# Substitutions in an antibody Fv against a cold shock domain protein

The target was a cold shock domain-containing protein from Acidimicrobiia: MTDLPPAALASDAEPAEAFTARTGVVTSFDDHVGTGTLADDTTGRTWWFHCTRIAGGSRTVALGEAVTFLVEPGPTGLEAVAVAPTPVSGS

The starting Fv, numbered sequentially along each chain, was: VH: QVQLVQSGAEVKKPGASVKVSCKASGYTSKHLIIHWVRQAPGQGLEWMGYIIIGPGIAKYNEKFKGKATMTSDTSASTAYMELSSLRSDDTAVYYCARYPDPDDNEDYWGQGTTVTVSS VL: DIVMTQSPSTLSASVGDRVTITCKASQSISYDLAWYQQKPGKAPKLLISDASKLQSGVPSRFSGSGSGTEFTLTISSLQPDDFATYFCQQENKLPYTFGQGTKLEIK

Folding the sequences together gives this model.
Amino acid sequence: MTDLPPAALASDAEPAEAFTARTGVVTSFDDHVGTGTLADDTTGRTWWFHCTRIAGGSRTVALGEAVTFLVEPGPTGLEAVAVAPTPVSGS
Amino acid sequence: QVQLVQSGAEVKKPGASVKVSCKASGYTSKHLIIHWVRQAPGQGLEWMGYIIIGPGIAKYNEKFKGKATMTSDTSASTAYMELSSLRSDDTAVYYCARYPDPDDNEDYWGQGTTVTVSS
Amino acid sequence: DIVMTQSPSTLSASVGDRVTITCKASQSISYDLAWYQQKPGKAPKLLISDASKLQSGVPSRFSGSGSGTEFTLTISSLQPDDFATYFCQQENKLPYTFGQGTKLEIK
Repeated sequence: MTDLPPAALASDAEPAEAFTARTGVVTSFDDHVGTGTLADDTTGRTWWFHCTRIAGGSRTVALGEAVTFLVEPGPTGLEAVAVAPTPVSGS
Repeated sequence: QVQLVQSGAEVKKPGASVKVSCKASGYTSKHLIIHWVRQAPGQGLEWMGYIIIGPGIAKYNEKFKGKATMTSDTSASTAYMELSSLRSDDTAVYYCARYPDPDDNEDYWGQGTTVTVSS
Repeated sequence: DIVMTQSPSTLSASVGDRVTITCKASQSISYDLAWYQQKPGKAPKLLISDASKLQSGVPSRFSGSGSGTEFTLTISSLQPDDFATYFCQQENKLPYTFGQGTKLEIK
């Protein structure tokens, strides 16, 4: 289990929110364009991401994959970065 | 021209189950988040949860865990909500909705499905 | 759960009036507040997202403001089409929660 900092609890500023580790689920990914979206597990908000921000050298991610990510400012607003698969539960 | 079309009105007796459908059309992707919202007669709105149609992953408002079960059929672009062990206070209009996202800032709502539970 | 409290519950006003509806959150929700309009027998319609972002096709007489725990919907000059029920919804933390609604009635 990943010991993530609390999501940007009570944050009033988007930059502070951008540095808090989060978990989510990939909701779309377009291999041709290299972009996708994910749903934030805490807020339910959908975040956009580019494939170059997927951790570990991969340029793709599976739909429905559980991921960890950060939120950072981008050209059009906040976007998800450091997108990485969440370890599968050892049940 | 995104549309959400829900199944028709249902009249049920206490203890029965009902399954409401919400078919999405006009999307280019098979994966979308469908929210469920209920409104009891003369009452306000309650958020019940959402489902991600593609992966079939749902998040529930704790109030409705054990009452509602959300499922999906990706090939039909359809979300379902089953209500079990119906009681009279489950009488409500049930809406499906798609909230704004980075790709489309518009909200889309189904027409609502009236479920009436009476003895 | 984050409790959203709207005031007033019912508001009587005349065409041309400026009206204000307030929504208070039980804890900070930053700017994650939506305003919906609902007419009888119809689904809700989103008017304002992120506290102040006016949705496409919504008349400019509607505006939203606030952050943290207190939010306001304002209609600068009330029109006949504006008589409806208004709901706020917080979208900061699951489960999403609505205010109890404000019914805007013709005086």

All structures and binding effects were predicted and scored by computer, not measured.

## 1. Heavy-chain K59H

Heavy-chain K59H scored far below the starting design, which remained the baseline. This CDR-H2 lysine had formed a salt bridge with target D41, and the candidate could not be placed confidently on the target. Histidine, shorter and mostly uncharged, probably could not maintain the pairing.

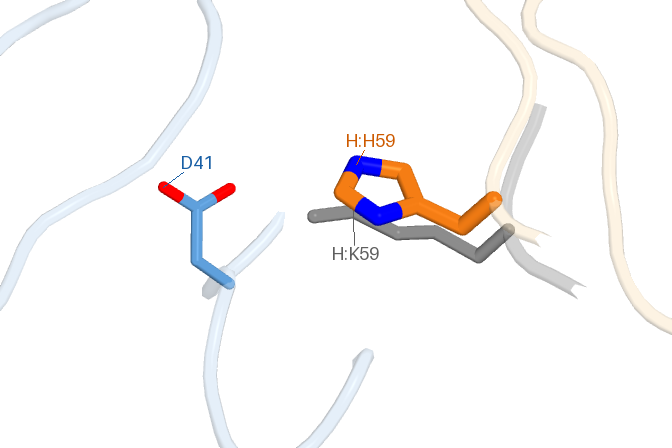
Heavy-chain K59H is shown with the old side chain gray, the new one orange and target D41 blue. These views use one predicted model apiece and draw its polar contacts as dashes; the discussion ignores those that don't recur across predictions.

## 2. Heavy-chain I33Y, light-chain N92T

With heavy-chain I33Y and light-chain N92T, computed binding fell sharply. I33 in CDR-H1 had rested against target T27, while N92 in CDR-L3 only grazed target T42 and T43. No reliable complex emerged. Tyrosine may have crowded the target strand, but neither substitution was tested alone.

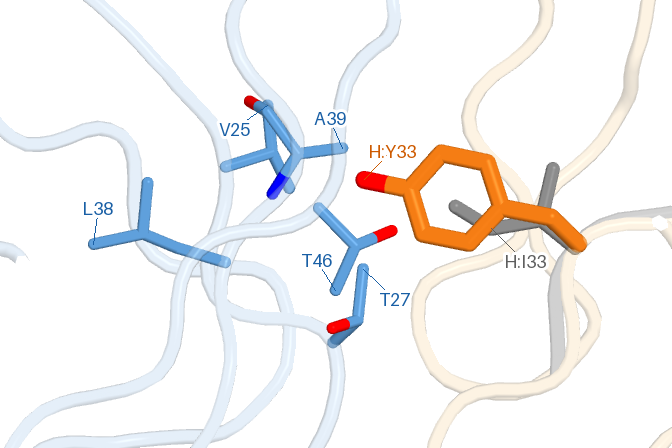
Heavy-chain I33Y appears with target V25, T27, A39 and T46.

## 3. Heavy-chain P102V

Heavy-chain P102V was predicted to improve binding and entered the baseline. The CDR-H3 proline had lain against target T46 and W48; valine met target T37 and T46 and added a backbone hydrogen bond to T46. Replacing proline frees a backbone NH, which plausibly allowed bonding to this strand while preserving nonpolar contact.

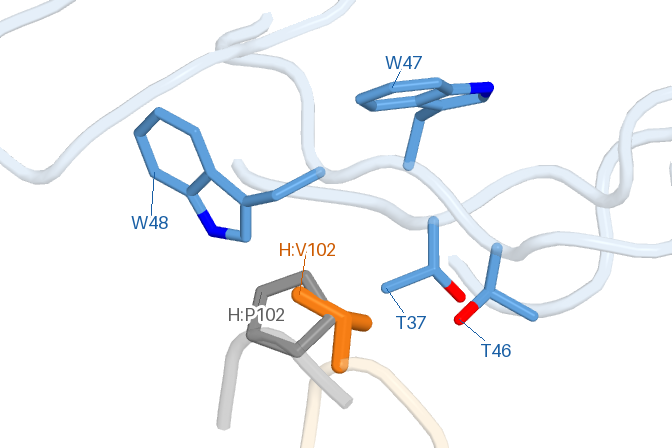
Heavy-chain P102V is drawn with target T37, T46, W47 and W48.

## 4. Heavy-chain I53V, light-chain E91D

The candidate combining heavy-chain I53V and light-chain E91D was superior by the score, and both were kept. Each shortened a side chain by one carbon. Before and after, heavy-chain position 53 lacked consistent target contact and light-chain position 91 only brushed target T43, so the contacts did not explain the gain.

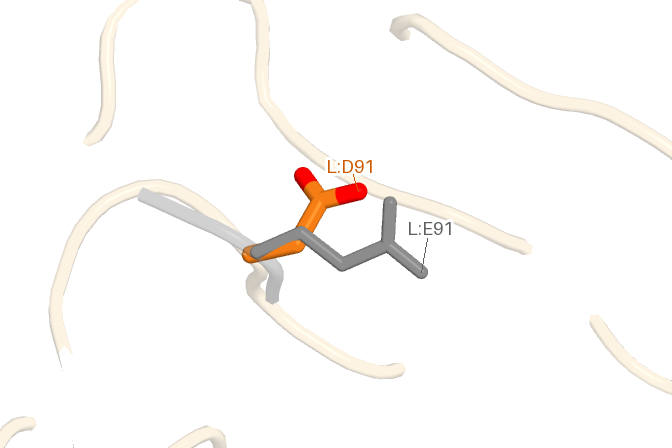
Light-chain E91D is shown alone.

## 5. Heavy-chain D101K

Heavy-chain D101K made the modelled interaction much weaker and was dropped. The CDR-H3 aspartate had packed against target T46, whereas lysine left the binding orientation uncertain. Its greater length or reversed charge may have disturbed the loop.

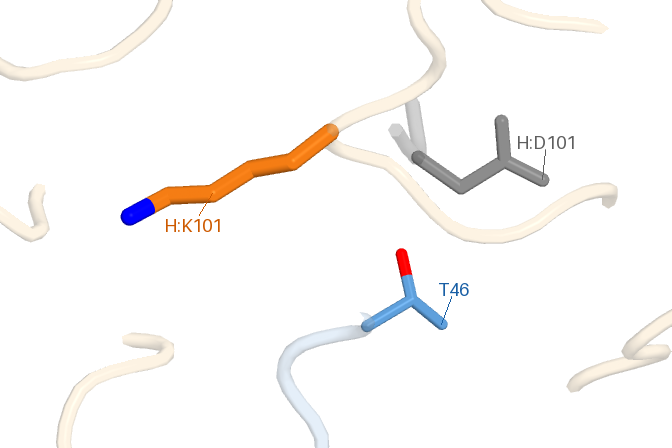
Heavy-chain D101K appears with target T46.

## 6. Light-chain S30N

Light-chain S30N scored about level with the baseline and was not kept. By this stage the CDR-L1 serine had no persistent target contact, and asparagine merely skimmed target E17, suggesting a peripheral site.

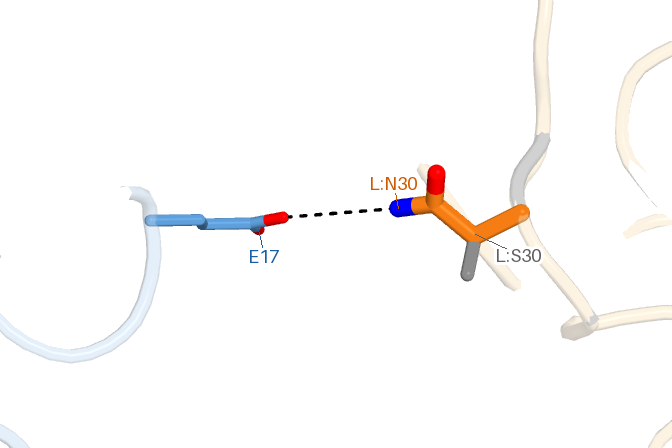
Light-chain S30N is shown with target E17.

## 7. Heavy-chain P55A, light-chain N92Y

Heavy-chain P55A with light-chain N92Y left computed binding essentially unchanged, and the baseline stood. In CDR-H2, alanine reduced proline's packing against target L63 and G64 to a light touch. Light-chain position 92 grazed target T43 either way. The lost packing seemed to cost little, unless tyrosine compensated.

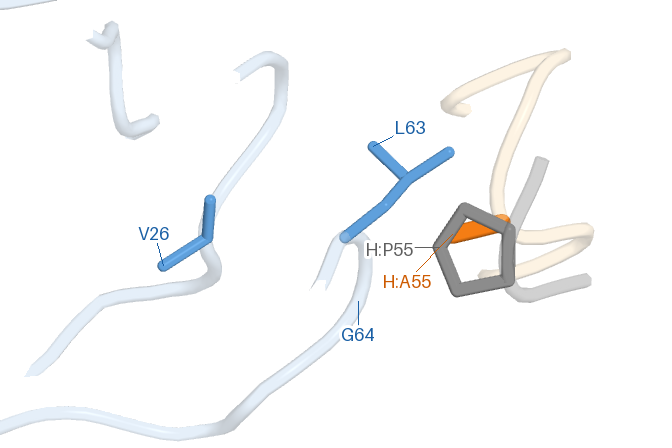
Heavy-chain P55A is drawn with target V26, L63 and G64.

## 8. Heavy-chain G54E and D101I, light-chain Y31M

Together, heavy-chain G54E and D101I and light-chain Y31M were far inferior by the score and were discarded. G54 had skimmed target L63, D101 had rested on target T46, and Y31 had no regular partner. The candidate lacked a dependable pose. Placing a charge beside the leucine or losing the aspartate could each have contributed.

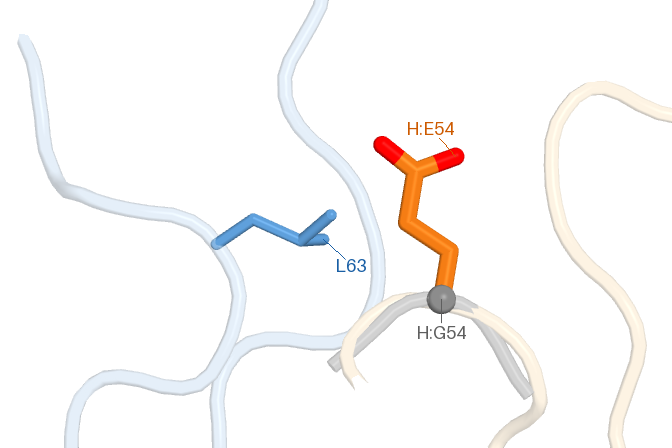
Heavy-chain G54E appears with target L63.

## 9. Light-chain S30D

Light-chain S30D had little predicted effect on binding and was set aside. Neither serine nor aspartate engaged the target consistently, so the added charge apparently found no partner.

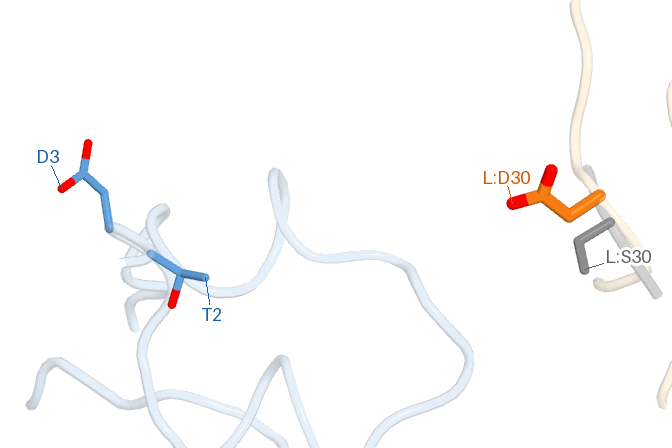
Light-chain S30D is shown with target T2 and D3.

## 10. Light-chain D91L

Light-chain D91L was predicted to impair binding severely, so aspartate stayed. Its marginal contact with target T43 did not explain why the candidate lost a well-defined pose. A small polar residue here may have supported the shape of CDR-L3.

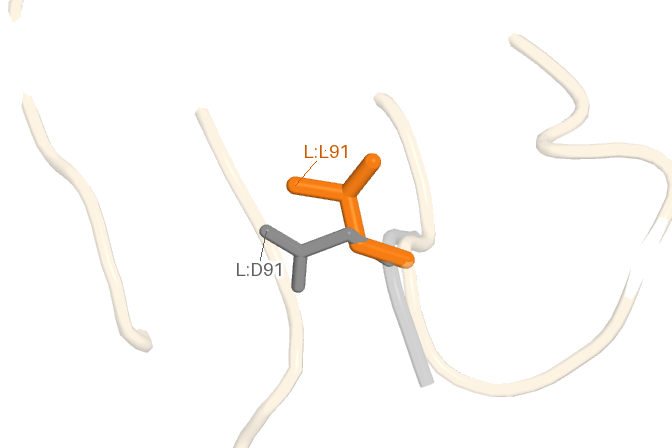
Light-chain D91L is drawn alone.

## 11. Heavy-chain H31N

Heavy-chain H31N scored above the baseline and was carried forward. The CDR-H1 histidine had packed against target T27 and T37 and hydrogen-bonded to T37; asparagine instead hydrogen-bonded to T27. A compact amide may have suited this threonine-rich surface better than a ring, despite offering less packing.

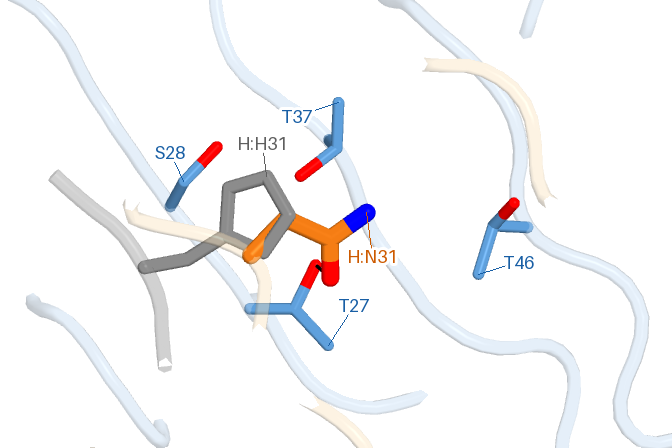
Heavy-chain H31N appears with target T27, S28, T37 and T46.

## 12. Light-chain K93L and L94H

After light-chain K93L and L94H, computed binding dropped steeply, and neither was retained. K93 had only brushed the target, but L94 had nestled against target T42, T43 and G44, with a backbone-to-backbone hydrogen bond to T42. No convincing complex remained. Disturbing the leucine's fit against this turn was the likelier cause, though it was not isolated.

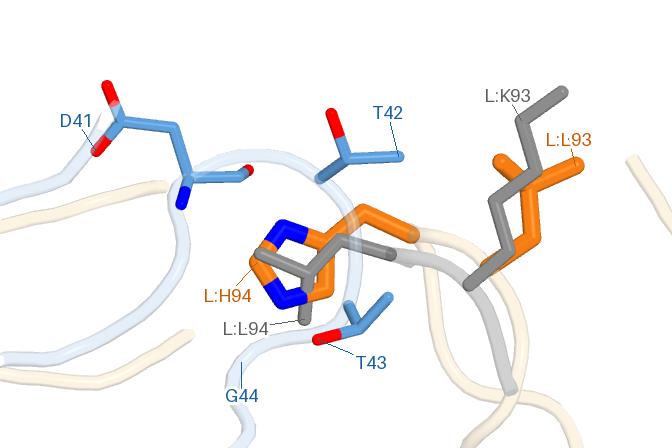
Light-chain K93L and L94H are shown with target D41, T42, T43 and G44.

## 13. Heavy-chain S29P, G54A and E106R

Heavy-chain S29P, G54A and E106R strengthened the modelled interaction, and all three joined the baseline. Alanine packed against target L63, which glycine had scarcely reached, while positions 29 and 106 lacked steady target contact before and after. A methyl group suits a leucine neighbour, but loop stiffening by proline or the charge reversal could also have helped.

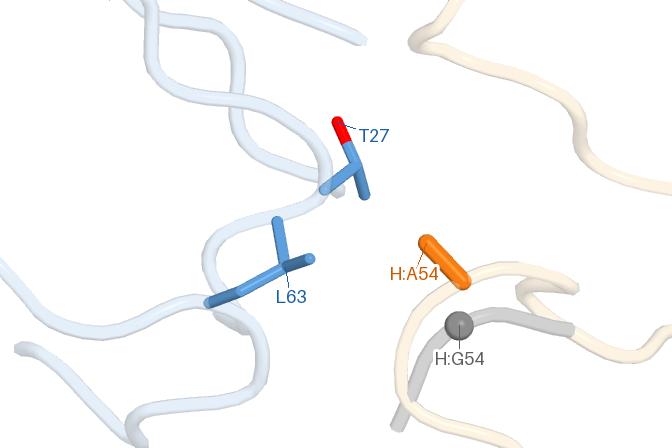
Heavy-chain G54A is drawn with target T27 and L63.

## 14. Heavy-chain K30F, I52W and V102E

The candidate with heavy-chain K30F, I52W and V102E scored far below the baseline and was abandoned. K30 had grazed target T27 and S28, and I52 had lain against target V25 and T27. V102 by now contacted target T37, T46, W47 and W48. The new pose was uncertain, perhaps because glutamate put a charge beside the target's tryptophans or W52 was too bulky.

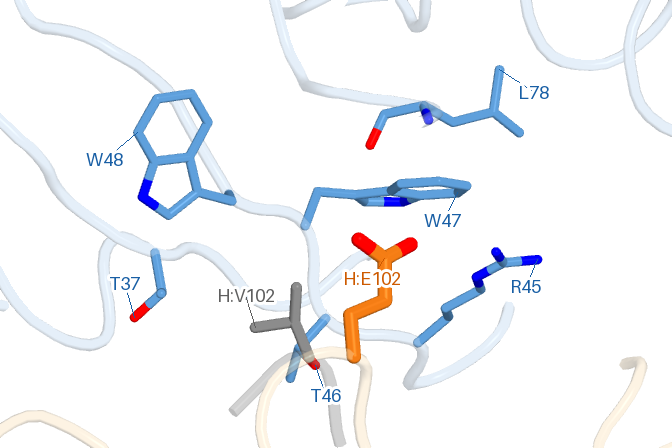
Heavy-chain V102E appears with target T37, T46, W47 and W48.

## 15. Heavy-chain I52L and V102W, light-chain K93Y

Heavy-chain I52L and V102W with light-chain K93Y greatly weakened the modelled interaction, leaving the baseline in place. L52 kept target V25 and T27 and added A39, while Y93 settled against target T42. W102 retained target T37 and T46 and reached P6 and L9, but lost W47, W48 and the backbone hydrogen bond.

Elsewhere in the heavy chain, Y50 gained packing with target G44 and D101 a hydrogen bond to target T46, while N31 traded its hydrogen bond to target T27 for packing. The new contacts apparently did not offset the losses, though no single substitution could be blamed.

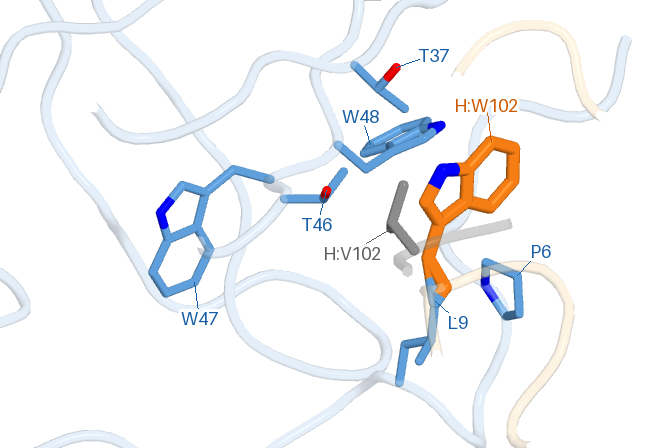
Heavy-chain V102W is shown with target P6, L9, T37, T46, W47 and W48.

## 16. Heavy-chain N105P

Heavy-chain N105P roughly tied with the baseline and was not adopted. Neither residue held a target contact, and this part of CDR-H3 seemed to tolerate a more constrained backbone.

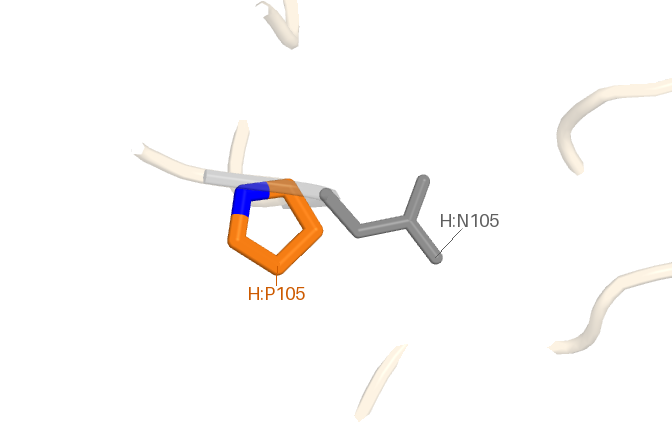
Heavy-chain N105P appears alone.

## 17. Heavy-chain P55Y

Heavy-chain P55Y was far inferior by the score, so proline stayed. Tyrosine kept the contacts with target L63 and G64 and reached T27, and heavy-chain K59 gained packing against target D41. However, heavy-chain N31 again exchanged its hydrogen bond to target T27 for packing. Since alanine had been tolerated at position 55, the ring's bulk was a likelier problem than the loss of proline.

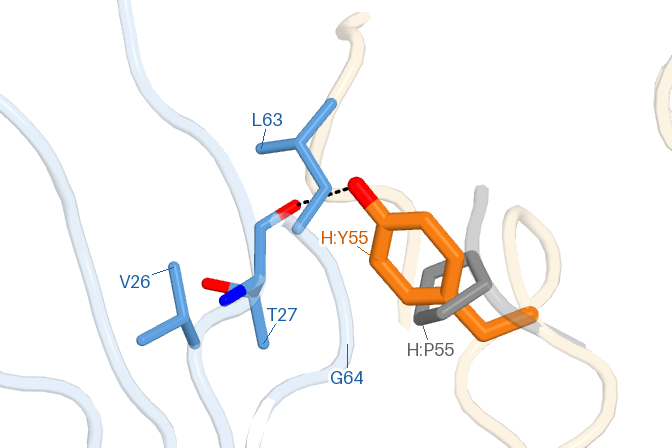
Heavy-chain P55Y is drawn with target V26, T27, L63 and G64.

## 18. Heavy-chain Y50H, A54D and D101Y

Heavy-chain Y50H, A54D and D101Y were predicted to impair binding greatly and were rejected. Y50 had lightly touched target A39, D40 and G44, while A54 and D101 had packed against target L63 and T46, respectively. No trustworthy pose resulted. As in candidate 8, an acid beside the leucine coincided with the loss of D101, so these possible causes could not be separated.

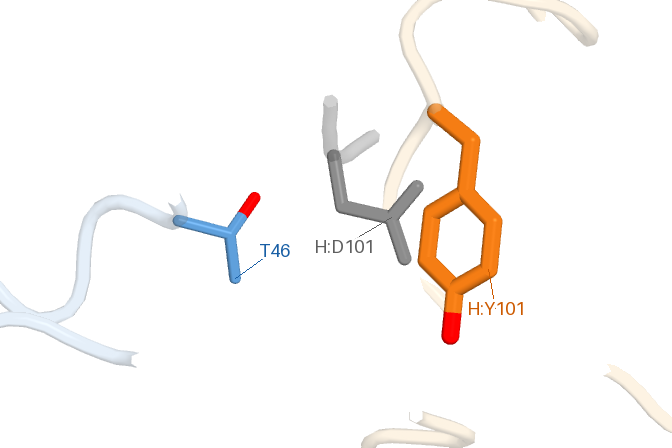
Heavy-chain D101Y is shown with target T46.

## The final design and what the predictions favored

Candidate 13 was the best overall and scored far above the start. It carried heavy-chain S29P, H31N, I53V, G54A, P102V and E106R, plus light-chain E91D.

Its sequence was: VH: QVQLVQSGAEVKKPGASVKVSCKASGYTPKNLIIHWVRQAPGQGLEWMGYIIVAPGIAKYNEKFKGKATMTSDTSASTAYMELSSLRSDDTAVYYCARYPDVDDNRDYWGQGTTVTVSS VL: DIVMTQSPSTLSASVGDRVTITCKASQSISYDLAWYQQKPGKAPKLLISDASKLQSGVPSRFSGSGSGTEFTLTISSLQPDDFATYFCQQDNKLPYTFGQGTKLEIK

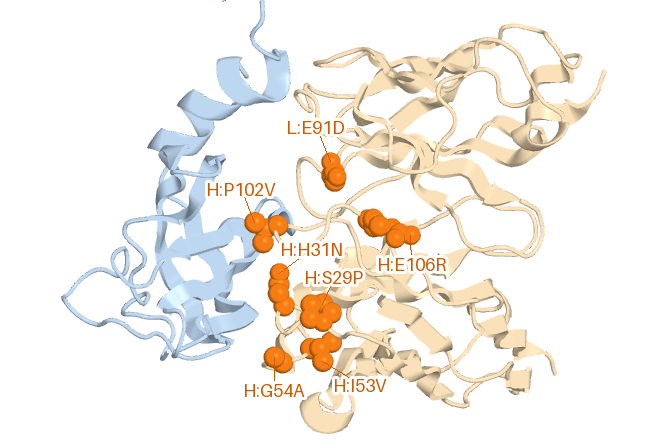
The final complex shows the target in pale blue and the binder in pale orange, with substituted side chains as orange spheres.

The predictions favored compact nonpolar side chains against the target's strands and neighbouring loops. Heavy-chain V102 covered target T37 and T46 through W48 and made a backbone hydrogen bond. Heavy-chain I52 met target V25 and T27, while heavy-chain A54, P55 and I57 lined the patch at target L63 and G64. Light-chain L94 and Y96 held the target's turn around T43 through packing and hydrogen bonds to its backbone.

They also favored three polar heavy-chain residues: a small amide at 31 for target T27, lysine at 59 for target D41, and aspartate at 101 beside target T46. Light-chain position 91 favored an acid over leucine despite minimal contact.

The clearest changes to avoid were heavy-chain K59H, D101K and P55Y and light-chain D91L, each predicted to be very costly alone. Combined substitutions also cast doubt on large aromatics at heavy-chain 33, 52 and 102, acids at heavy-chain 54 and 102, and histidine at light-chain 94. Overall, predicted binding appeared to benefit more from close fit and well-placed hydrogen bonds than from added bulk.